# Designing a minibinder against a DUF3828 domain-containing protein

Our target was a DUF3828 domain-containing protein from Flavobacteriaceae.

Target sequence: MRNTLKIFGLILICFCACKNPKENTDSFTKTKQTETVESKIAILRNTEYNNWLEKNYGFKSWNPTDKDLNLVQEILDKAIDDKEFDFLKKPIKESIESYYRQYVPYVNKNGERLVEINAFCEILENPPSPENGINEWTKMDWHKEYVMVEDGGPCYWRITINIDTMEFKDLMVNGVA

Starting binder: MKVFFLFKSGGKRFRLAIRKENGKLKFDFFEAGSKKEIPLSEKELKEALKRIKKRFRFFFLSE

The predicted pose of the binder on its target:
């Protein structure tokens, strides 16, 4: 009886340490799920670029739902299947998730809902600006500013998606200097 | 707002950032990772601006 109780007491202590794994398991599960796709897509709805599109063309920003974003992906998959990305050395189908992608939603003159995708394979660093007291290279805040890059090659590309017509247009890729 | 110009020369990578501040164009020219600013001539800047003028109308027409 008492030797059995000592064994159960040791097992219960080990089991109490295992009971706390629920918190560890939950944390582990939550941590894994938060490292996914959303960290590489930024939706730009209220940037200087959005304001310029509205001021110069009347192209107002709009707020895509998850369903709308699924349509964007479906049309993008069509562009991939139609071999529009054959200018890339690596298959875009296998590598598209490695690109940072800015989605710029706007409504055109016909009332159609568009999403411009501005893509880049790396987050650029701002050089020092000593006159502004900035003495280090700093990552660009690509969640707040439309990324404008000349040259840099196939790391930098863009495409426009129309979710009302289910069409794409204006696929462009940067050159090399 | 700013435009980045990326290029390679002599096995080195360079970064030109052209930015707009208070209606004035400013620039920062560096070798990648360097803290030593490289001077850029007026001619070279005009050439860089000419190359991006059509493509980045937003940058030039924004106010």

Every structure and outcome here is a computed prediction, and none has been tested by experiment.

## The aromatic patch and the binder's core

We began with M1F+F58L, and the modelled interface deteriorated. The binder's F58, in a loop near the end of the chain, had lain against the target's Y49, W52 and M148. Leucine only grazed W52, although the binder's F59 moved onto both aromatic rings. At the start of the first strand, F1 kept methionine's contacts with the target's E48 and M148. Lost coverage at 58 was therefore the likelier cause.

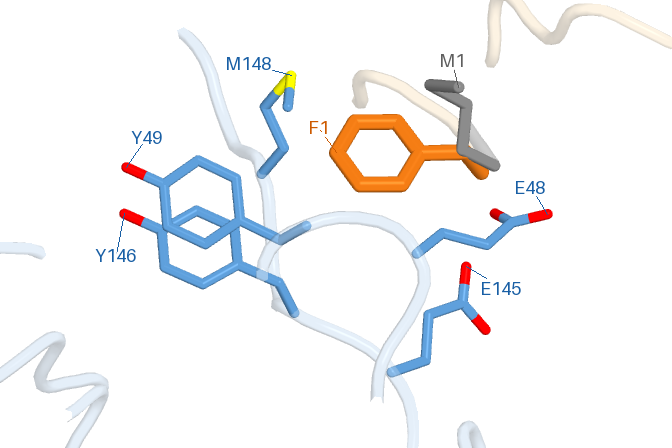
M1F near the target's E48, Y49 and M148, with the old side chain gray, the new one orange and target residues blue. Here and below, any dashes link polar atoms that lie close in one sampled model; the text follows the consensus of the predictions, so the two can differ.

Next, E31Q+I52Q+F58H gave a large predicted loss. Histidine at 58 touched the target's W52 and hydrogen-bonded to its Y57, but left Y49 and M148. The binder's position 31 still only brushed the target's W137, and its helix position 52 made no lasting contact. A polar ring may have suited the greasy patch poorly, though glutamine at 52 could also have disturbed the binder's core.

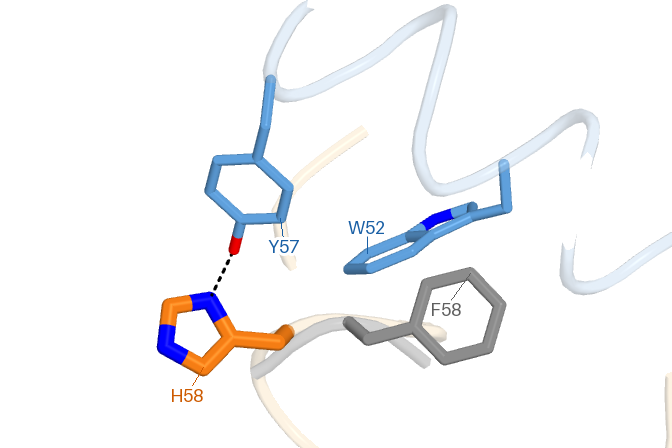
F58H beside the target's W52 and Y57.

With E31Q+I52T, the modelled interaction got weaker. Neither position had much contact with the target before or after, yet the binder shifted and its A17 left the target's P127. The contacts offered no direct explanation; perhaps the binder's I52 helped hold its fold together.

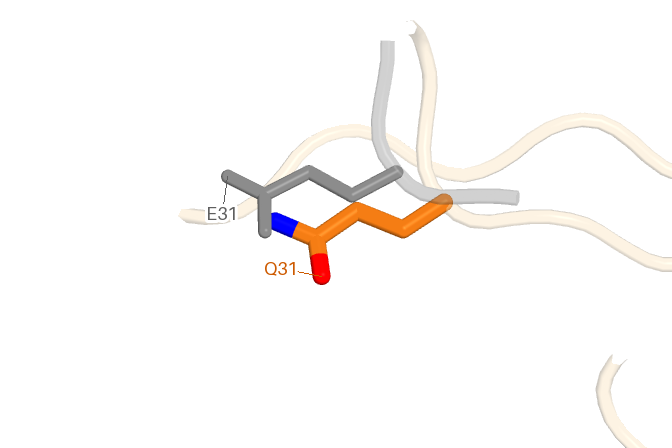
E31Q, with no target residue near enough to be drawn.

## The long target loop and the acidic strand

F30Y+F56Y left the modelled interface about the same. On the binder's third strand, Y30 stayed against the target's P127 and W137 but lost P128. In the loop after the binder's helix, Y56 kept the target's M148, gave up V149 and hydrogen-bonded to E150. This looked like an even trade, and we stayed with the starting binder.

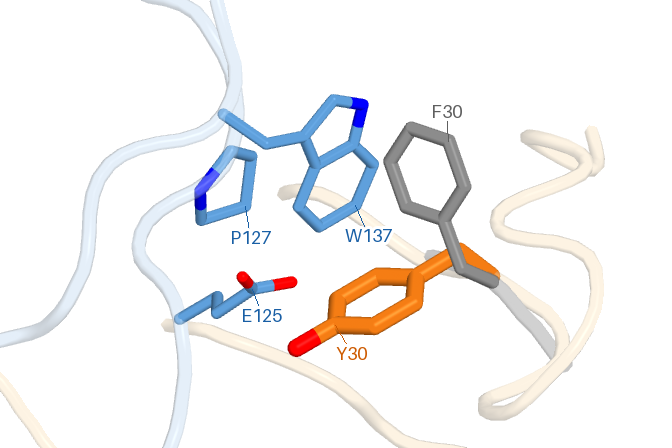
F30Y with the target's E125, P127 and W137.

Then came K35R+F56Y, and the modelled interface improved. The binder's loop residue K35 had formed a salt bridge with the target's E136. Arginine paired with E125 instead and rested against W137, as its flat, charged tip is well suited to do. Y56 again bonded to the target's E150, and the binder's R15 found the target's E122. Since F56Y had just appeared in a neutral pair, R35 was the likelier contributor, though it was never tried alone. Both changes were carried forward.

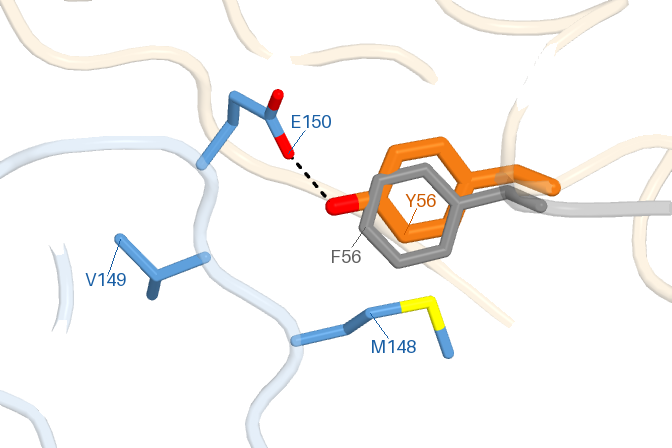
F56Y next to the target's M148, V149 and E150.

R51Q+Y56E brought no clear predicted gain or loss against the best design so far, and was not kept. The binder's helix residue 51 lost its salt bridge to the target's D151, and position 56 lost its grip on M148 and E150. As the binder resettled, its R57 reached those last two residues, which may have compensated.

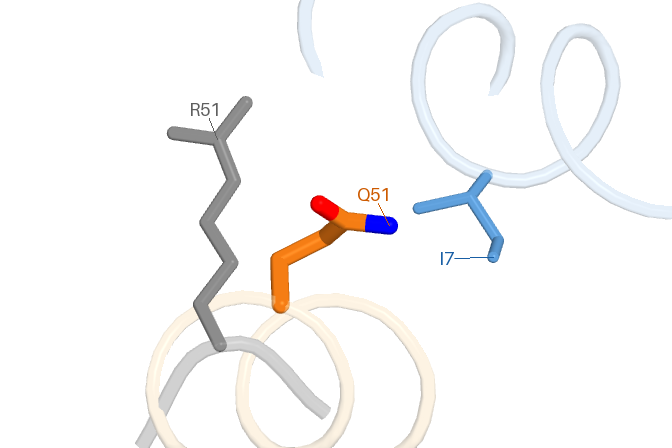
R51Q with the target's I7.

Under V3T+F30M, the modelled interaction became much weaker. Threonine at binder position 3 still met the target's M148, while methionine at 30 kept W137 but lost P127. Salt bridges from the binder's R15 and R19 also disappeared. Aromatic rings stack well on proline, so losing the ring plausibly hurt, but we could not separate that from making position 3 polar.

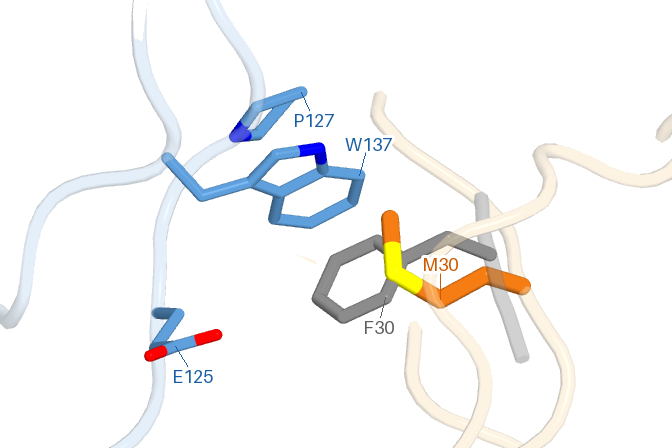
F30M facing the target's E125, P127 and W137.

L45Y+F59V made little difference to the modelled interface and was set aside. The binder's helix position 45 had no stable target contact either way. Its F59 had covered the target's Y49, W52 and M148, whereas valine only skimmed M148. Apparently this ring was dispensable with the binder's F58 still present.

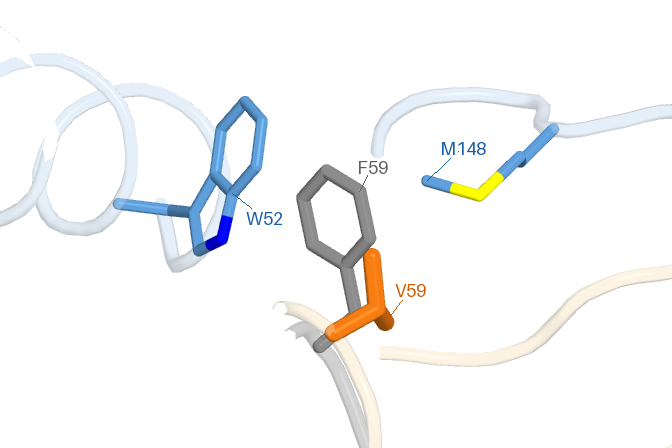
F59V near the target's W52 and M148.

## The strand pairing and its neighbors

L6H+R57P produced a predicted gain. Binder position 6 sat on the first strand, its backbone hydrogen-bonded to the target's E150. Leucine had touched the target's V149, G152 and Y156. Histidine kept the backbone pairing, exchanged V149 for D151 and added a hydrogen bond to Y156, a sensible fit for a partly polar site. Proline at 57, where arginine had held no consistent contact, lightly touched the target's W52 and may have stiffened the binder's loop. Either could have helped, and both joined the best design so far.

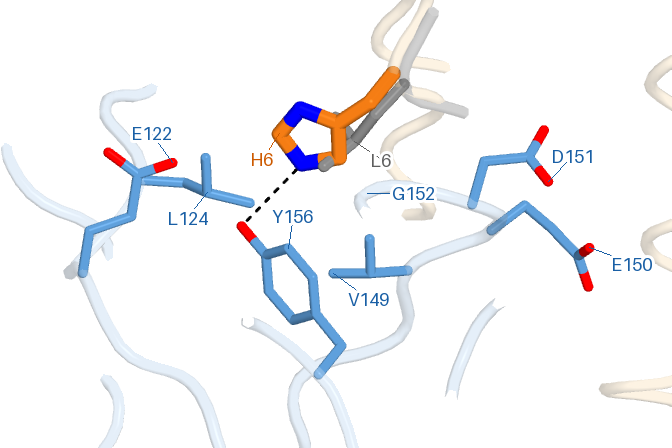
L6H among the target's V149, E150, D151, G152 and Y156.

When we tried H6Y+R35Y, the predicted loss was large. The complex could no longer be placed reliably, so there were no new contacts to read. Tyrosine may have been too long for the site beside the target's G152 and Y156, which had accepted leucine and histidine. At binder position 35, it also removed the charge that had paired with the target's E125.

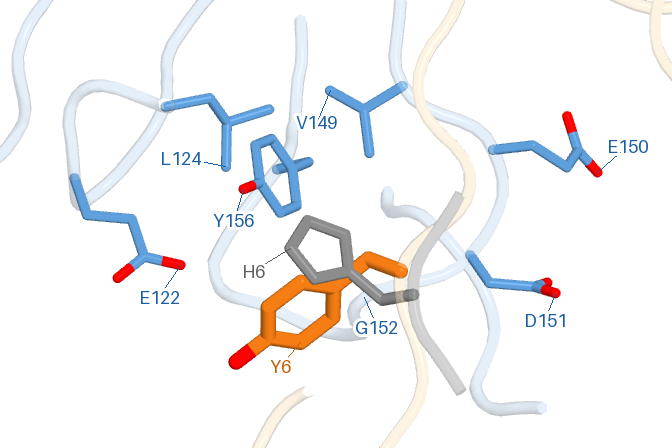
H6Y with the target's E150, G152 and Y156.

After E21T+K26V+R55E, the modelled interaction was about as strong as before. The binder's T21 hydrogen-bonded to the target's E131, ending a clash of like charges, while V26 gave up a salt bridge to that same residue. On the binder's helix, E55 lost arginine's bonds to the target's V149, E150 and N174. It escaped repulsion from the target's R158 but now faced E150 with the same charge. Opposing effects may have cancelled, and none of these changes was retained.

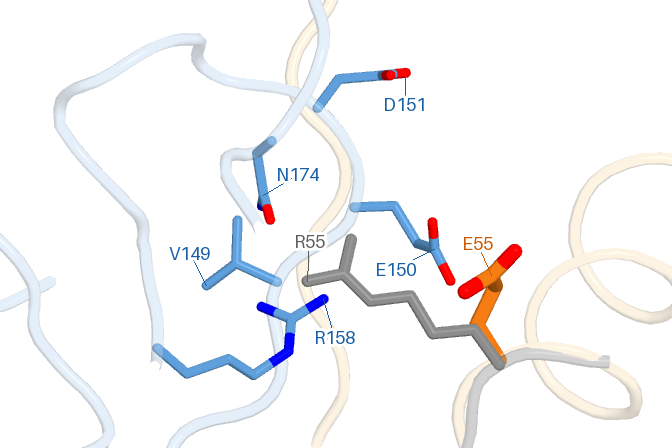
R55E near the target's V149, E150, R158 and N174.

With K2V+E21H+F30Y, the modelled interaction got stronger. Valine at binder position 2 kept the target's M140 while dropping lysine's contacts with N126 and E145; its branched side chain generally suits a strand. H21, on the second strand, only brushed the target's N132 but removed the negative charge near E131. Y30 preserved the contacts with the target's P127 and W137. Better strand support and less repulsion were both plausible reasons, and all three changes went into the best design so far.

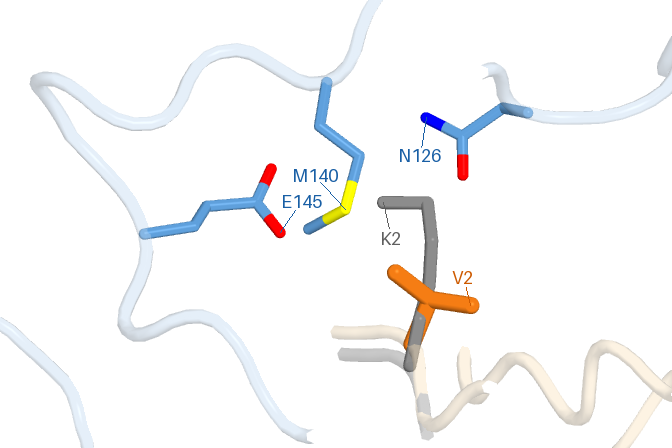
K2V beside the target's N126, M140 and E145.

The modelled interface deteriorated with V2F+R51N. The binder's F2 left the target's M140 for N126 and P127, and the binder's R19 lost its hold on P127. Meanwhile, N51 gave up salt bridges to the target's E150 and D151. Glutamine at 51 had been tolerated earlier, which cast some suspicion on the bulky ring, although that was in a different background.

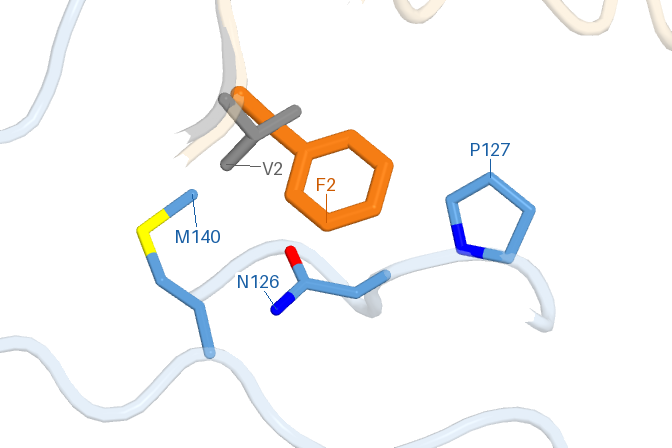
V2F with the target's N126, P127 and M140.

## Around target M148 and the rim

V3L+K8P+F58Q led to a large predicted loss. The binder's L3 still touched the target's M148, and P8 settled against its A177. Q58 kept the target's W52 and M148 but lost Y49 and Y146, and the binder's R55 lost hydrogen bonds as the complex rearranged. Reduced aromatic coverage may have mattered, but proline could equally have distorted the binder's first strand.

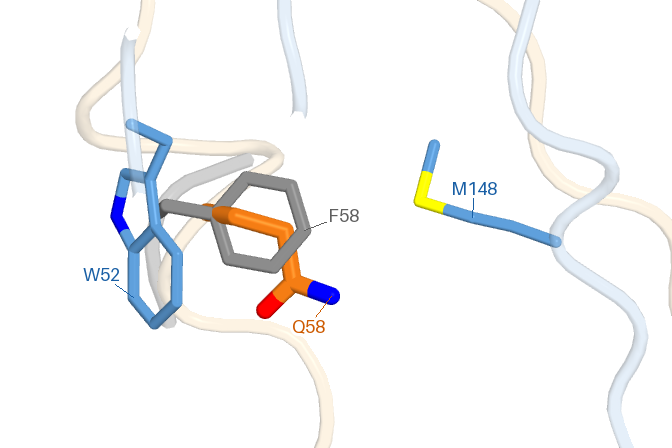
F58Q against the target's W52 and M148.

For F4I+L61E, the modelled interface was essentially unchanged, and the pair was dropped. The binder's I4 lost the target's E125 but kept L124, M140 and the backbone bonds to M148 and E150. That pairing seemed to matter more than the ring. In the binder's tail, E61 replaced a nonpolar contact with the target's W52 by a hydrogen bond.

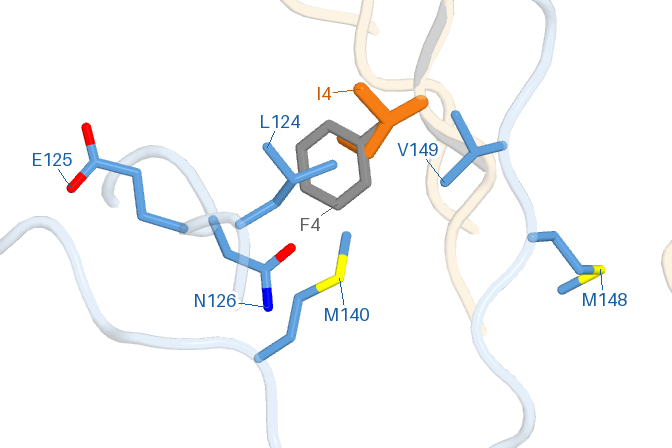
F4I near the target's L124, M140 and M148.

K8E+F58I showed neither a predicted gain nor a loss, and was not adopted. The binder's E8 made backbone hydrogen bonding with the target's A177, which lysine had only grazed. I58 lost the target's Y146 and M148 but held both Y49 and W52. Leucine, histidine and glutamine had all lost Y49, suggesting that spanning both rings mattered more than being aromatic.

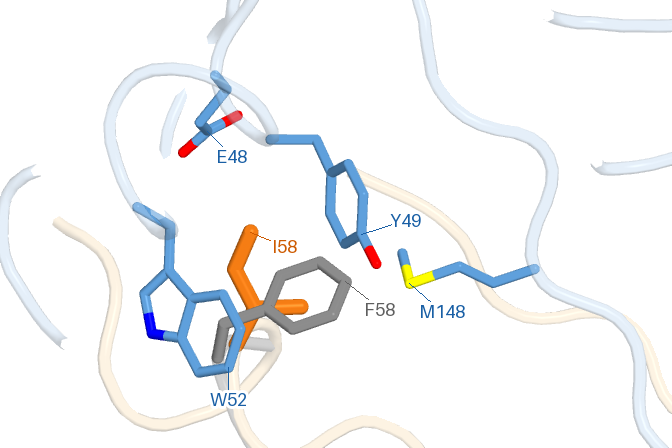
F58I with the target's Y49, W52 and M148.

K8E+K26T+S62G also left the modelled interaction at about the same strength. The binder's E8 again paired with the target's A177, while T26 lost lysine's hydrogen bond to P128 and salt bridge to E131. Binder position 62 stayed clear of the target. These rim contacts seemed either minor or mutually offsetting, and the changes were not kept.

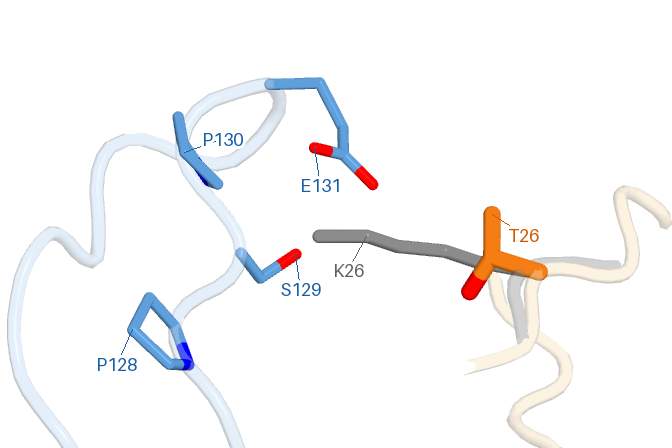
K26T alongside the target's P128 and E131.

## What this target wants from a binder

The best design overall carried K2V+L6H+E21H+F30Y+K35R+F56Y+R57P. Its interface was confidently modelled and represented a large predicted gain over the start.

Final binder: MVVFFHFKSGGKRFRLAIRKHNGKLKFDFYEAGSRKEIPLSEKELKEALKRIKKRYPFFFLSE

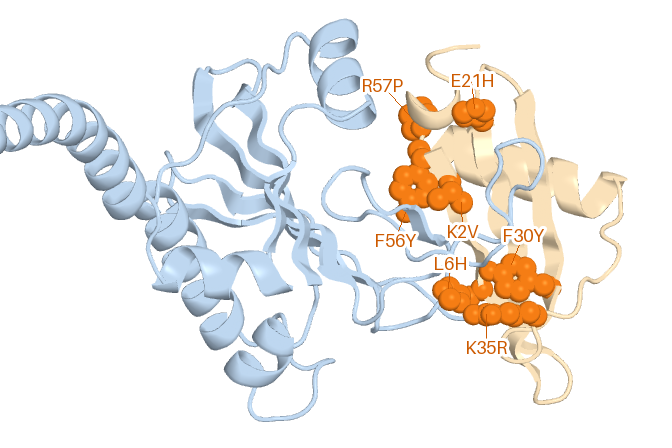
The whole final complex, with the target pale blue, the binder pale orange and side chains that differ from the start as orange spheres.

The predictions favored a binder strand paired through positions 4 and 6 with the backbone of the target's M148 and E150. Along it, they favored valine at 2 and 3, a hydrophobic residue at 4, and histidine at 6 to bond with the target's Y156. On either side, they favored an aromatic at binder position 30 against the target's P127 and W137, and phenylalanine or isoleucine at 58 across the target's Y49 and W52.

Around that core, the favored design put R35 by the target's E125 and W137, Y56 against its M148, proline at 57, and no acid at 21 near its E131. The binder's salt bridges from 26, 51 and 55 appeared more negotiable.

The predictions argued against polar residues at binder positions 3, 52 and 58, large rings at 2 and 6, proline at 8, and losing the ring at 30 or the charge at 35. Because changes always came in groups, each preference remained an inference.